# Replacements in a minibinder against a Puniceicoccales HEAT repeat protein

The starting design was a 77-residue minibinder of three helices, set against a largely helical surface of a HEAT repeat domain-containing protein from Puniceicoccales. All structures and binding effects described here were inferred by computation, not observed in experiments.

Target sequence, possibly one domain of the protein: MNEFYESAKPILGFLAFALTAFTLFAGWKTMRNIKTIDRKSTEELKTIISDRKKQFTFGAAIEELKKRNEDYSEVLPHLLDMSTSKNKAERLIGWGVLDTNFPEITKEIEFDPMKPSKRALQLLASLKNTEANQSLLDNA

Starting binder: STYKGIYKLIQLLANSYLDEINKLTDDKEIKSRAKKAVKAIDEIAKSPFADTEFALMAAIFHLQYAELILDIVKAAN

Modelled complex:
């Protein structure tokens, strides 16, 4: 197995370099393109949390809506959908935002977003379907 | 910060992976790379950019890197 480590080490070295480069690029791009969420209107913030494609901005939008004492519950079906995604990064973000802003839901569920159990995914999918159905009824 | 809860989760998972790696291997380079990934996550979480999507993605990528190391260590055993 030492030969396995010796084969893996150059790959790990290259990935470490790529991660460092990405982290530096992300820092640079952020400084060039910083947008402050606090300058957006409440209507713009609600548009953000209603748009599944803006999933990486949900956390910031919710935090600002909370500061304004505005309702942010319409994001809940999207966070549940992200938490059940096949994509690990989506699950981490979705669960993290869910845990931060809807702890009443997450405290009742033992969930590992990196390696979710089948039972945990089924429970979250059931909640997701209930929230989707309620949203349809509310908009009807 | 906006993503404080998410960073706490990422940091908890990363430290858990590091603990498992340290128990499963004596290889100093493998352990050092895992430790550096945990340190990178801590540095990103403290950075002035922590509240951005890109910083969060960078932290998640380091977490996935630590997970990859753990998978490699488990496969070697």
């Amino acid at each position: 197995m030492n030969e396995f480590y010796e084969s893996a080490k150059p790959i790990l070295g290259f990935l470490a370099f790529a991660l460092t480069a990405f982290t530096l690029f992300a820092g640079w791009k952020t400084m060039r393109n910083i947008k402050t969420i606090d300058r957006k209107s409440t209507e713009e913030l609600k548009t953000i949390i209603s748009d599944r494609k803006k999933q990486f901005t949900f956390g910031a939008a919710i935090e600002e809506l909370k500061k304004r004492n505005e309702d942010y519950s319409e994001v809940l079906p999207h966070l549940l959908d992200m938490s059940t995604s096949k994509n690990k990064a989506e699950r981490l973000i979705g669960w993290g935002v869910l845990d931060t802003n809807f702890p009443e839901i997450t405290k009742e569920i033992e969930f590992d977003p990196m390696k979710p159990s089948k039972r945990a995914l089924q429970l979250l999918a059931s909640l997701k379907n209930t929230e989707a159905n309620q949203s349809l009824l509310d908009n009807a | 910060s906006t993503y404080k809860g998410i960073y706490k989760l990422i940091q908890l998972l990363a430290n858990s992976y590091l603990d498992e790696i340290n128990k499963l291997t004596d290889d100093k380079e493998i352990k050092s790379r895992a430790k550096k990934a945990v340190k990178a996550i801590d540095e990103i979480a403290k950075s002035p950019f922590a509240d951005t999507e890109f910083a969060l993605m960078a932290a998640i990528f380091h977490l996935q890197y630590a997970e990859l190391i753990l998978d490699i260590v488990k496969a070697a055993n």

Binder helix 3 supplied much of the interface. Its M57, A58 and F61 lay against target F22, while Y65, I69 and I72 gathered around target L12. I60 and L63 met target L92, and E67 formed a salt bridge with target K88. On helix 1, T2 and Y3 sat over target G59. Helix 2 and its flanking loops ran along the target from Y5 to M31.

## Step 1: G5S/I6L/F61Q/L63F

G5S/I6L/F61Q/L63F left predicted binding about the same. On helix 1, S5 only grazed the target, as glycine had, and L6 kept target G96 while trading V97 for L92. On helix 3, Q61 lost target L19 but held F22, and F63 lost target L92 but held M114. Binder L13 also settled against target M114, so new packing may have offset what was lost. The starting design remained the current lead.

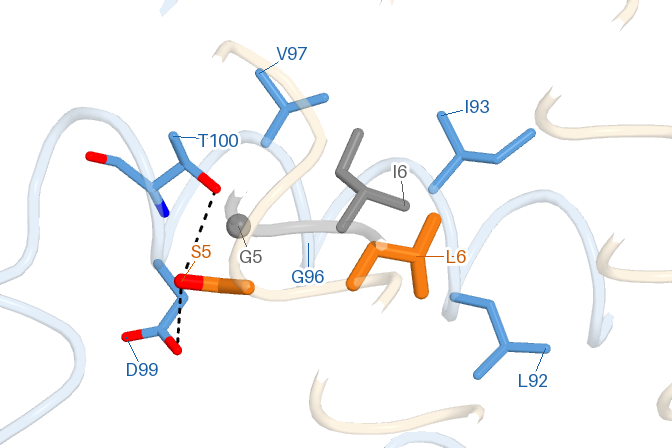
I6L and G5S near target L92, G96, V97 and T100, with old side chains in gray, new ones in orange and target residues in blue. Here and below, any dashes link polar atoms that lie close in one sampled model; a bond that most other predictions lack is treated as absent in the text.

## Step 2: E67W

The E67W variant was predicted to bind more weakly. The helix 3 glutamate had paired with target K88, and a bulky, neutral tryptophan could not supply that salt bridge. Losing the charge pair was a plausible cause, but the variant could not be placed reliably on the target, and it was set aside.

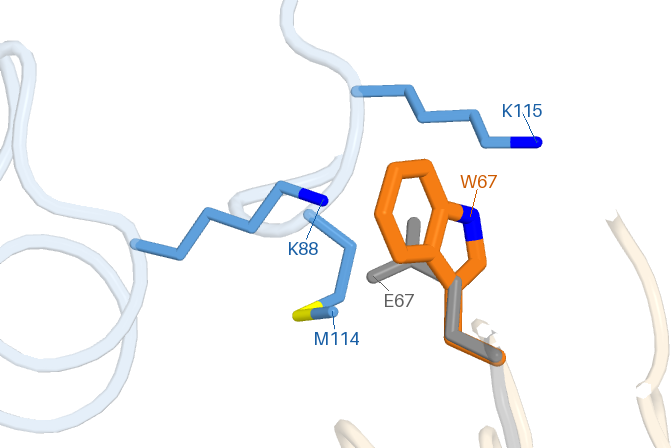
E67W laid onto the earlier design's pose, beside target K88, M114 and K115.

## Step 3: Y3H/R33S/E67Y

Y3H/R33S/E67Y gave a predicted loss and was dropped. In the current lead, Y3 hydrogen-bonded to the backbone of target F56, R33 on helix 2 leaned on target L12, and E67 paired with target K88. The variant's binding geometry was uncertain. Removing the acid at position 67 echoed step 2, although either accompanying replacement could have contributed.

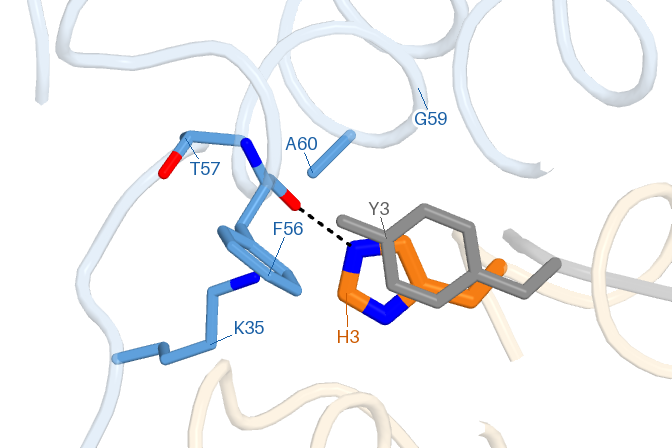
Y3H with target F56, T57, G59 and A60.

## Step 4: Y3E

Y3E alone produced a large predicted gain. Like the tyrosine, this helix 1 glutamate rested on target G59, but its hydrogen bond went to the backbone of target A60 instead of F56. Nearby, binder S1 gained contact with target E63, and T2 packed against target V97 and hydrogen-bonded to N101.

The slimmer, flexible side chain may have let the start of the helix seat more closely. That apparently outweighed both the like charge of nearby target E63 and the loss of contact between binder I60 and target A89. This variant became the current lead.

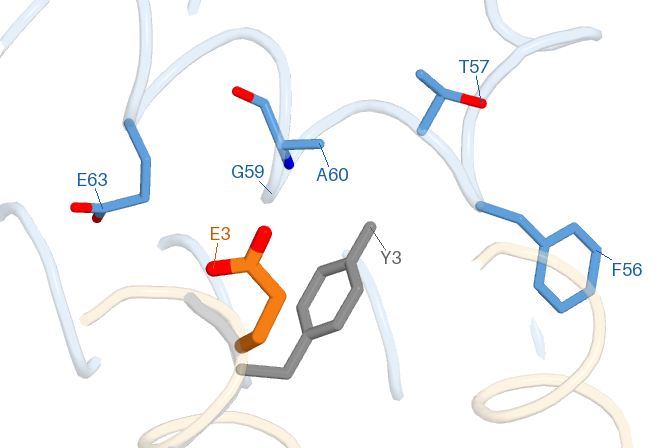
Y3E among target F56, G59, A60 and E63.

## Step 5: E3S/L13S/H62Q/V73L

With E3S/L13S/H62Q/V73L, the design was predicted to bind more weakly than the current lead. S3 made no lasting contact, giving up target G59 and the backbone bond to A60, and binder S1 and I6 lost target E63 and V97, respectively. Elsewhere, S13 met target M114, Q62 kept target L19, and L73 reached target Y5. A loosened start to helix 1 was a likely explanation, and the set was not kept.

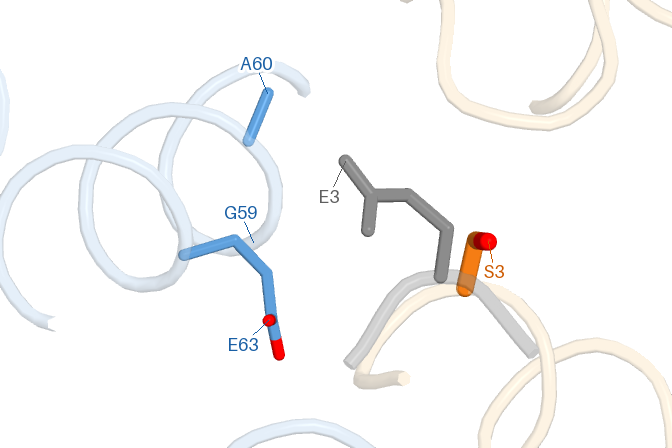
E3S beside target G59, A60 and E63.

## Step 6: R33Y/F49V/Q64V

Predicted binding was essentially unchanged by R33Y/F49V/Q64V. Where the arginine had met only target L12, the ring of Y33 also covered target G13 and A16. In the loop before helix 3, the smaller V49 kept target T30 but lost G27, while position 64 stayed at the fringe of the interface. These effects may have cancelled, and the current lead stood.

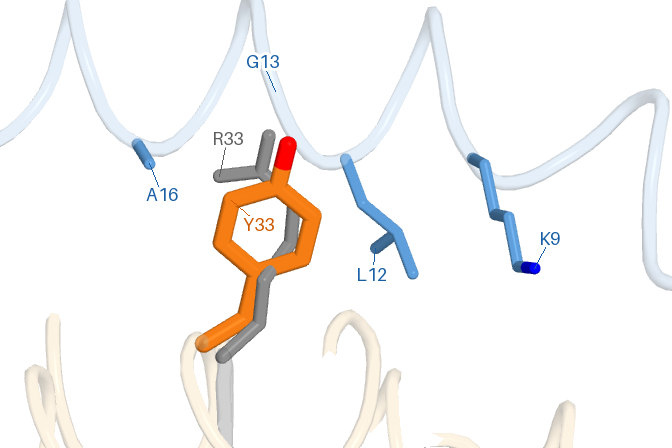
R33Y with target K9, L12, G13 and A16.

## Step 7: I69T

The single replacement I69T caused a large predicted loss. The helix 3 isoleucine had packed against target L12, which the shorter, polar threonine scarcely reached. Contacts with target Y5 and K9 also rearranged, including loss of the hydrogen bond from binder T25 to Y5. The result suggested that the nonpolar cluster around target L12 needed a full hydrophobic side chain here, and I69 was retained.

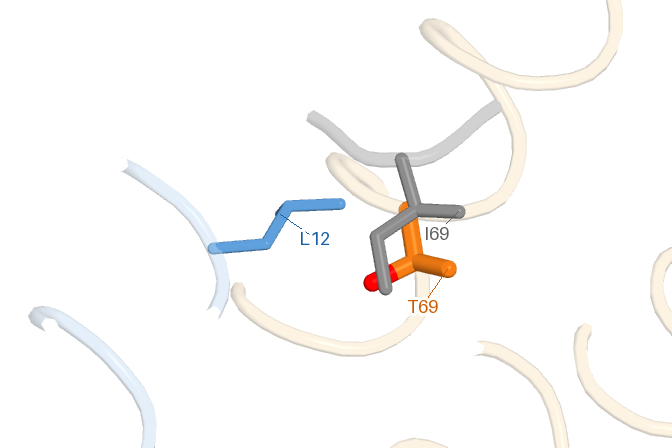
I69T next to target L12.

## Step 8: D27W/F49S/L63V

D27W/F49S/L63V was predicted to bind far more weakly and was discarded. The replacements removed the loop aspartate that paired with target K9, took the aromatic ring away from target G27 and T30, and shortened the helix 3 leucine that met target L92 and M114. No dependable model of the complex emerged, and the separate costs could not be told apart.

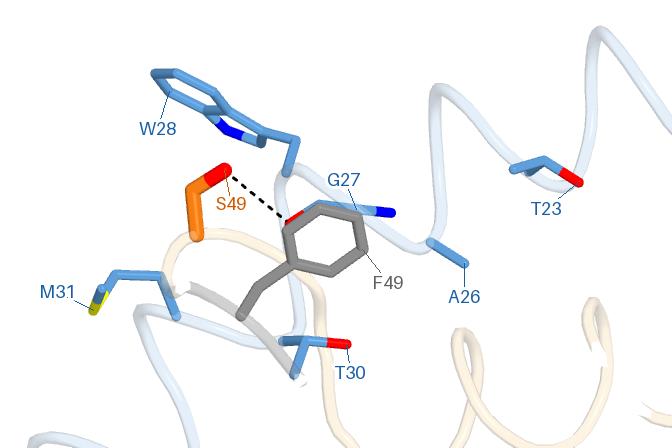
F49S near target G27, T30 and M31.

## Step 9: S16K/R33Y/T52S/H62Y

S16K/R33Y/T52S/H62Y was predicted to bind more tightly. Y33 again spread over target L12, G13 and A16, where the small glycine and alanine left room for a ring. Loop residue S52 kept the threonine's contact with target T30 and added a hydrogen bond to it. On helix 3, Y62 held target L19 as histidine had, and also hydrogen-bonded to the backbone of target T20. K16 on helix 1 just brushed target D112, and binder E29 gained a salt bridge with target K9.

Since R33Y had brought no net gain in step 6, the added polar contacts may have mattered, but no replacement was tested alone. All four were carried into the new current lead.

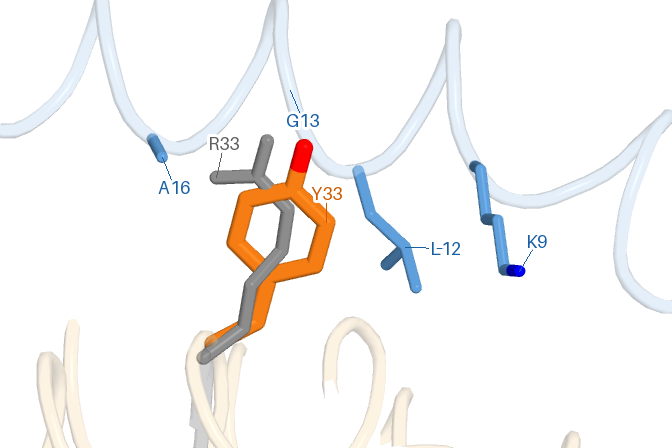
R33Y against target K9, L12, G13 and A16.

## Step 10: E3D/E29K/Y33R/Y65E

E3D/E29K/Y33R/Y65E led to a large predicted loss. The variant had no trustworthy placement, so only the old contacts offered clues. Y65E put a charge where a ring had covered nonpolar target L12, L15, A16 and L19, and E29K turned the partner of target K9 into a like charge. E3D shortened the residue bonded to target A60, and Y33R removed the ring over target G13 and A16. None was kept.

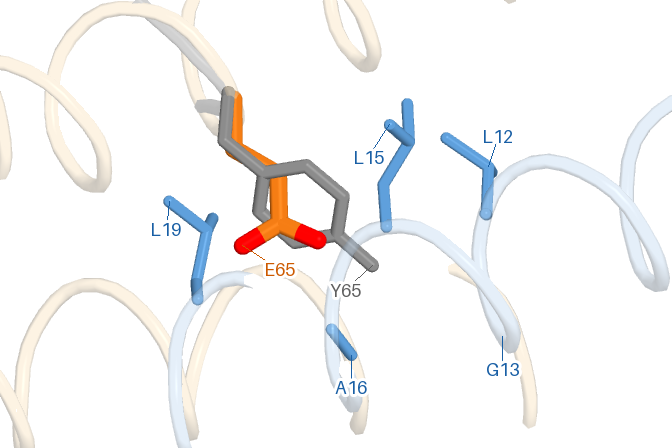
Y65E laid onto the earlier design's pose, with target L12, L15, A16 and L19.

## Step 11: E29Q/E53L/E67W/V73M

For E29Q/E53L/E67W/V73M, the prediction was much weaker binding. Q29 and W67 still touched target K9 and K88, respectively, but neither could form the former salt bridge. L53 stayed on target F56 and M73 reached target Y5, while binder E3 lost its packing against target G59. As in step 2, neutral bulk seemed a poor substitute for an acid facing a lysine. The current lead was unchanged.

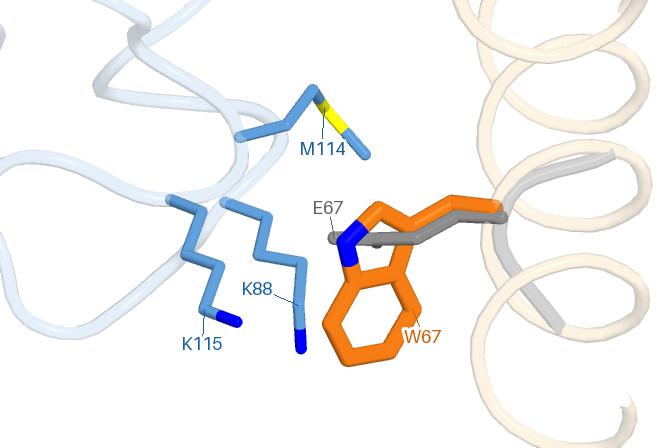
E67W beside target K88, M114 and K115.

## Step 12: I10V/Y33E/P48M/L56F

I10V/Y33E/P48M/L56F brought a large predicted loss and went no further. Binder I10 had met target L92, binder L56 had met target F56, and loop residue P48 had had no stable partner. Y33E exchanged the ring over target L12, G13 and A16 for a carboxylate, probably a poor match for that nonpolar patch. How the variant would sit was unresolved, leaving this reading tentative.

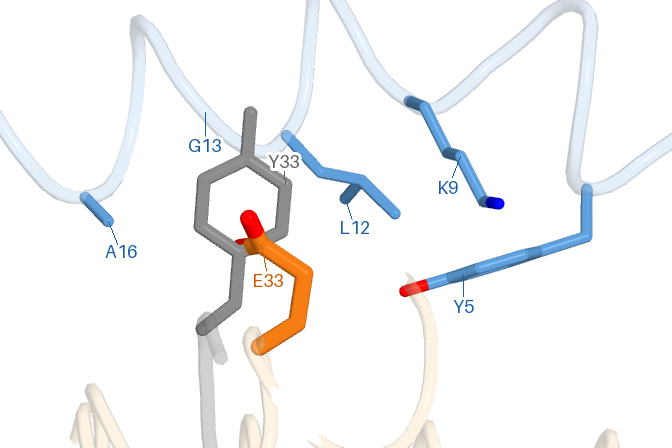
Y33E near target K9, L12, G13 and A16.

## Step 13: E3Y/D51G/A58S/I72T

The E3Y/D51G/A58S/I72T variant was predicted to bind much more weakly. The restored Y3 found no steady partner, and binder T2 lost its hold on target E63. On helix 3, T72 kept target F4 but let go of Y5, A8 and L12. G51 was peripheral, and S58 added a hydrogen bond to target T23. Reversing step 4 and thinning the cluster around target L12 probably both hurt, and the set was dropped.

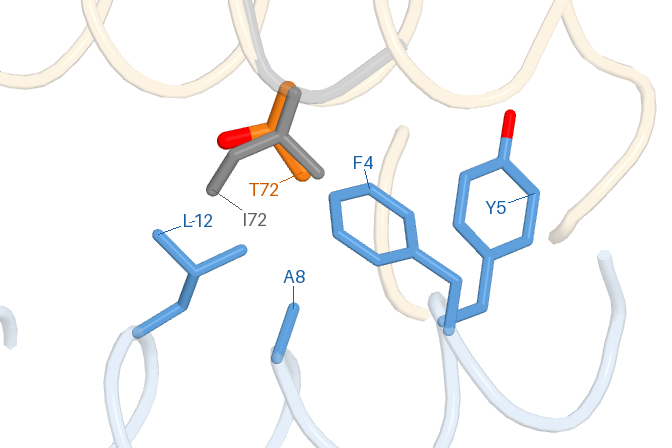
I72T with target F4, Y5, A8 and L12.

## Step 14: Y17W/D51Y/S52L/F54I

Y17W/D51Y/S52L/F54I resulted in a large predicted loss. Binder Y17 and D51 had only skimmed the target. S52L, however, removed a hydroxyl at the site hydrogen-bonded to target T30, and F54I removed the ring lying against target A26 and K29. The junction of the loop and helix 3 may have been disturbed, but the complex was too uncertain to confirm this. The current lead stayed in place.

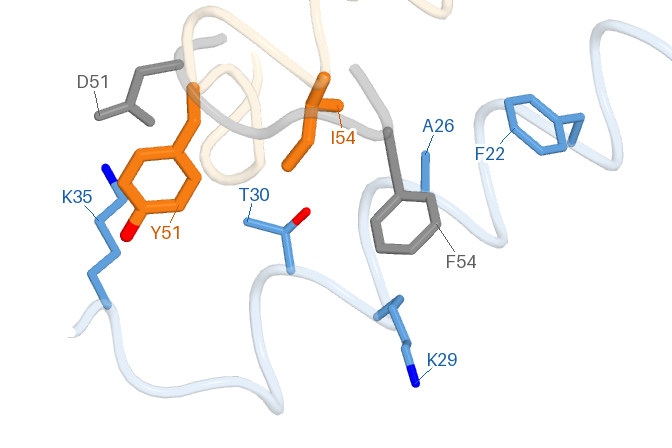
F54I and D51Y laid onto the earlier design's pose, near target A26, K29, T30 and K35.

## Step 15: K4E/I60V/A76K

K4E/I60V/A76K yielded a predicted gain and became the current lead. At the end of helix 3, the long K76 side chain stayed against target Y5, gave up F4 and formed a hydrogen bond to target N2. The smaller V60 kept target F56 and L92 but released I93, which binder L56 picked up. Binder D27 replaced T25 as the hydrogen-bond partner of target Y5.

Position 4 on helix 1 had no regular contact before or after, so contacts could not explain any part it played. The new polar bond at the edge was a plausible contributor, though it was not isolated.

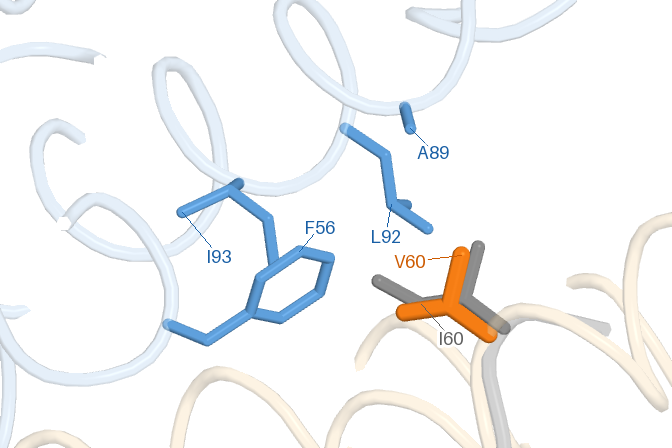
I60V among target F56, A89, L92 and I93.

## Step 16: L9Q/F54L/F61Y

With L9Q/F54L/F61Y, the binder was predicted to bind far more weakly. Polar Q9 on helix 1 only grazed target L92, against which the leucine had packed. Binder I6 lost target V97, and the current lead's links from K16 to target D112 and from E53 to target T57 disappeared. L54 and Y61 kept their predecessors' partners, which pointed toward position 9 without proving it. The replacements were not adopted.

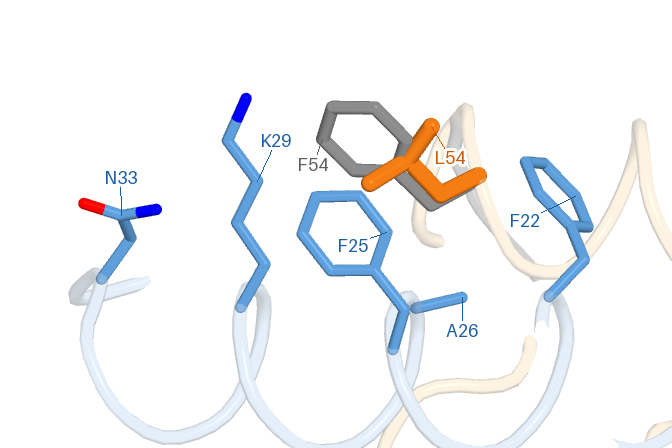
F54L beside target F22, A26 and K29.

## Step 17: L9F/Q64P/Y65Q

L9F/Q64P/Y65Q came out as a large predicted loss. Q65 kept target A16 and L19 but lost L12, L15 and the backbone hydrogen bond. Proline, which lacks a backbone amide hydrogen, may have distorted helix 3 at position 64. Although F9 added contact with target M114, the whole binder shifted, and S1 and T2 lost contacts with target E63 and G59. The current lead was retained.

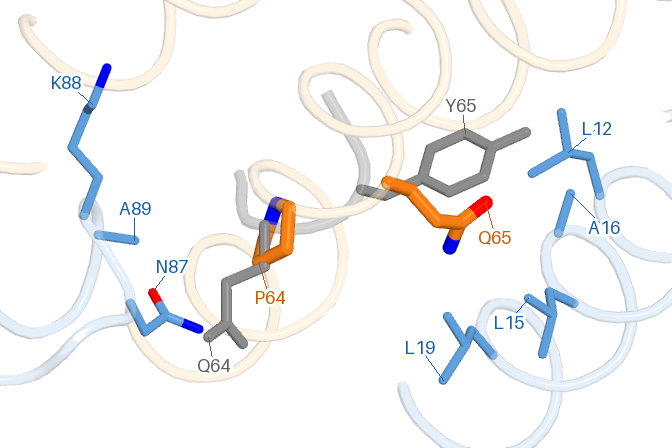
Y65Q and Q64P with target L12, L15, A16, L19, N87 and K88.

## Step 18: L13T/I30W/F54I/L56F

The set L13T/I30W/F54I/L56F was predicted to bind much more weakly and was left behind. W30 on helix 2 reached target L12 as well as K9, I54 traded target K29 for F22, and T13 remained marginal. The new phenylalanine at binder position 56 kept target I93 but lost target F56. Binder E3 also came off target G59 and A60, suggesting that the added bulk had unseated the start of helix 1.

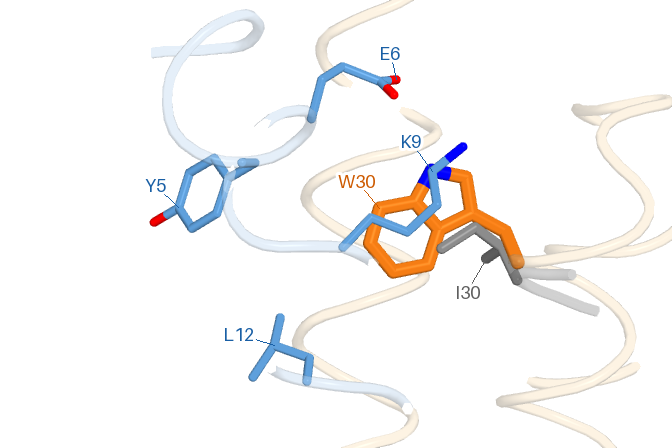
I30W near target Y5, E6, K9 and L12.

## Step 19: Y65I

Y65I on its own gave a predicted loss. The tyrosine had spanned target L12, L15, A16 and L19 and hydrogen-bonded to the L12 backbone, whereas isoleucine reached only L15. Binder M57 and F61 also lost target F22. Hydrophobic character alone seemed insufficient without the ring's reach and its hydroxyl, and Y65 stayed.

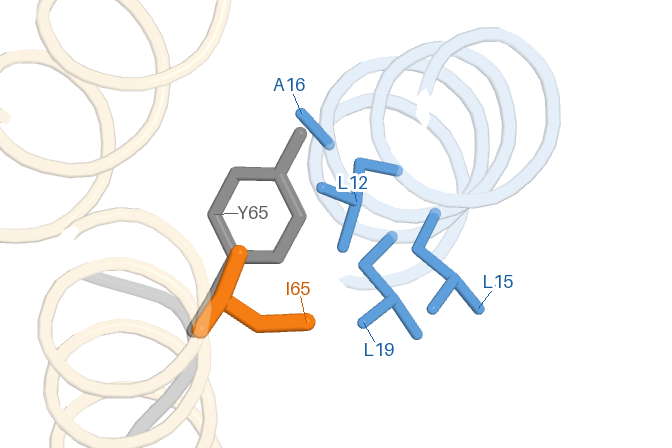
Y65I with target L12, L15, A16 and L19.

## The final design: Y3E/K4E/S16K/R33Y/T52S/I60V/H62Y/A76K

The best design overall came from step 15 and included the replacements from steps 4 and 9. It was predicted to bind far more tightly than the starting design, and its interface was modelled with confidence.

Final binder: STEEGIYKLIQLLANKYLDEINKLTDDKEIKSYAKKAVKAIDEIAKSPFADSEFALMAAVFYLQYAELILDIVKAKN

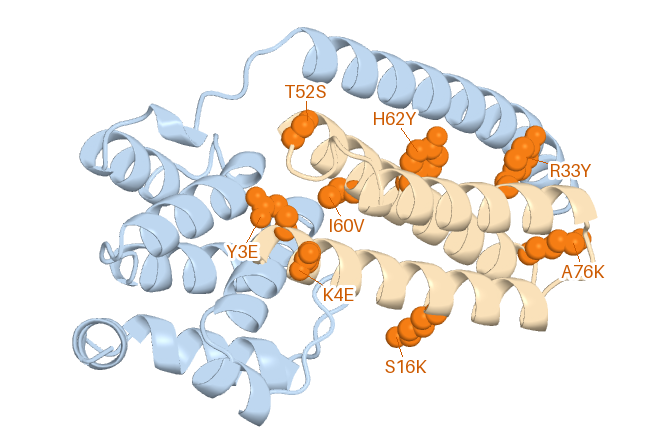
The whole final complex, with the target in pale blue, the binder in pale orange and side chains that differ from the start as orange spheres.

## What this target wants from a binder

The predictions favored broad hydrophobic cover of the target helix around L12, A16 and L19. Single replacements supported tyrosine at binder position 65 and isoleucine at 69, with less direct support for I72 and tyrosines at 33 and 62. Nonpolar residues at binder positions 9, 10, 56, 60 and 63 covered a second patch around target L92 and I93, while M57 and F61 covered target F22.

At the start of helix 1, the predictions favored glutamate at position 3, against target G59 and A60, the only replacement shown to give a large predicted gain alone. Around the edges, the favored designs kept acids at binder positions 27, 29 and 67 facing target K9 and K88. Hydrogen bonds from S52, Y62 and K76 accompanied predicted gains, though only in combinations.

The predictions argued against small polar residues or acids on the patch around target L12, against neutralizing or reversing the acids that faced target lysines and, less directly, against proline within helix 3. Extra bulk offered no predicted benefit in variants that lost those salt bridges or loosened the start of helix 1.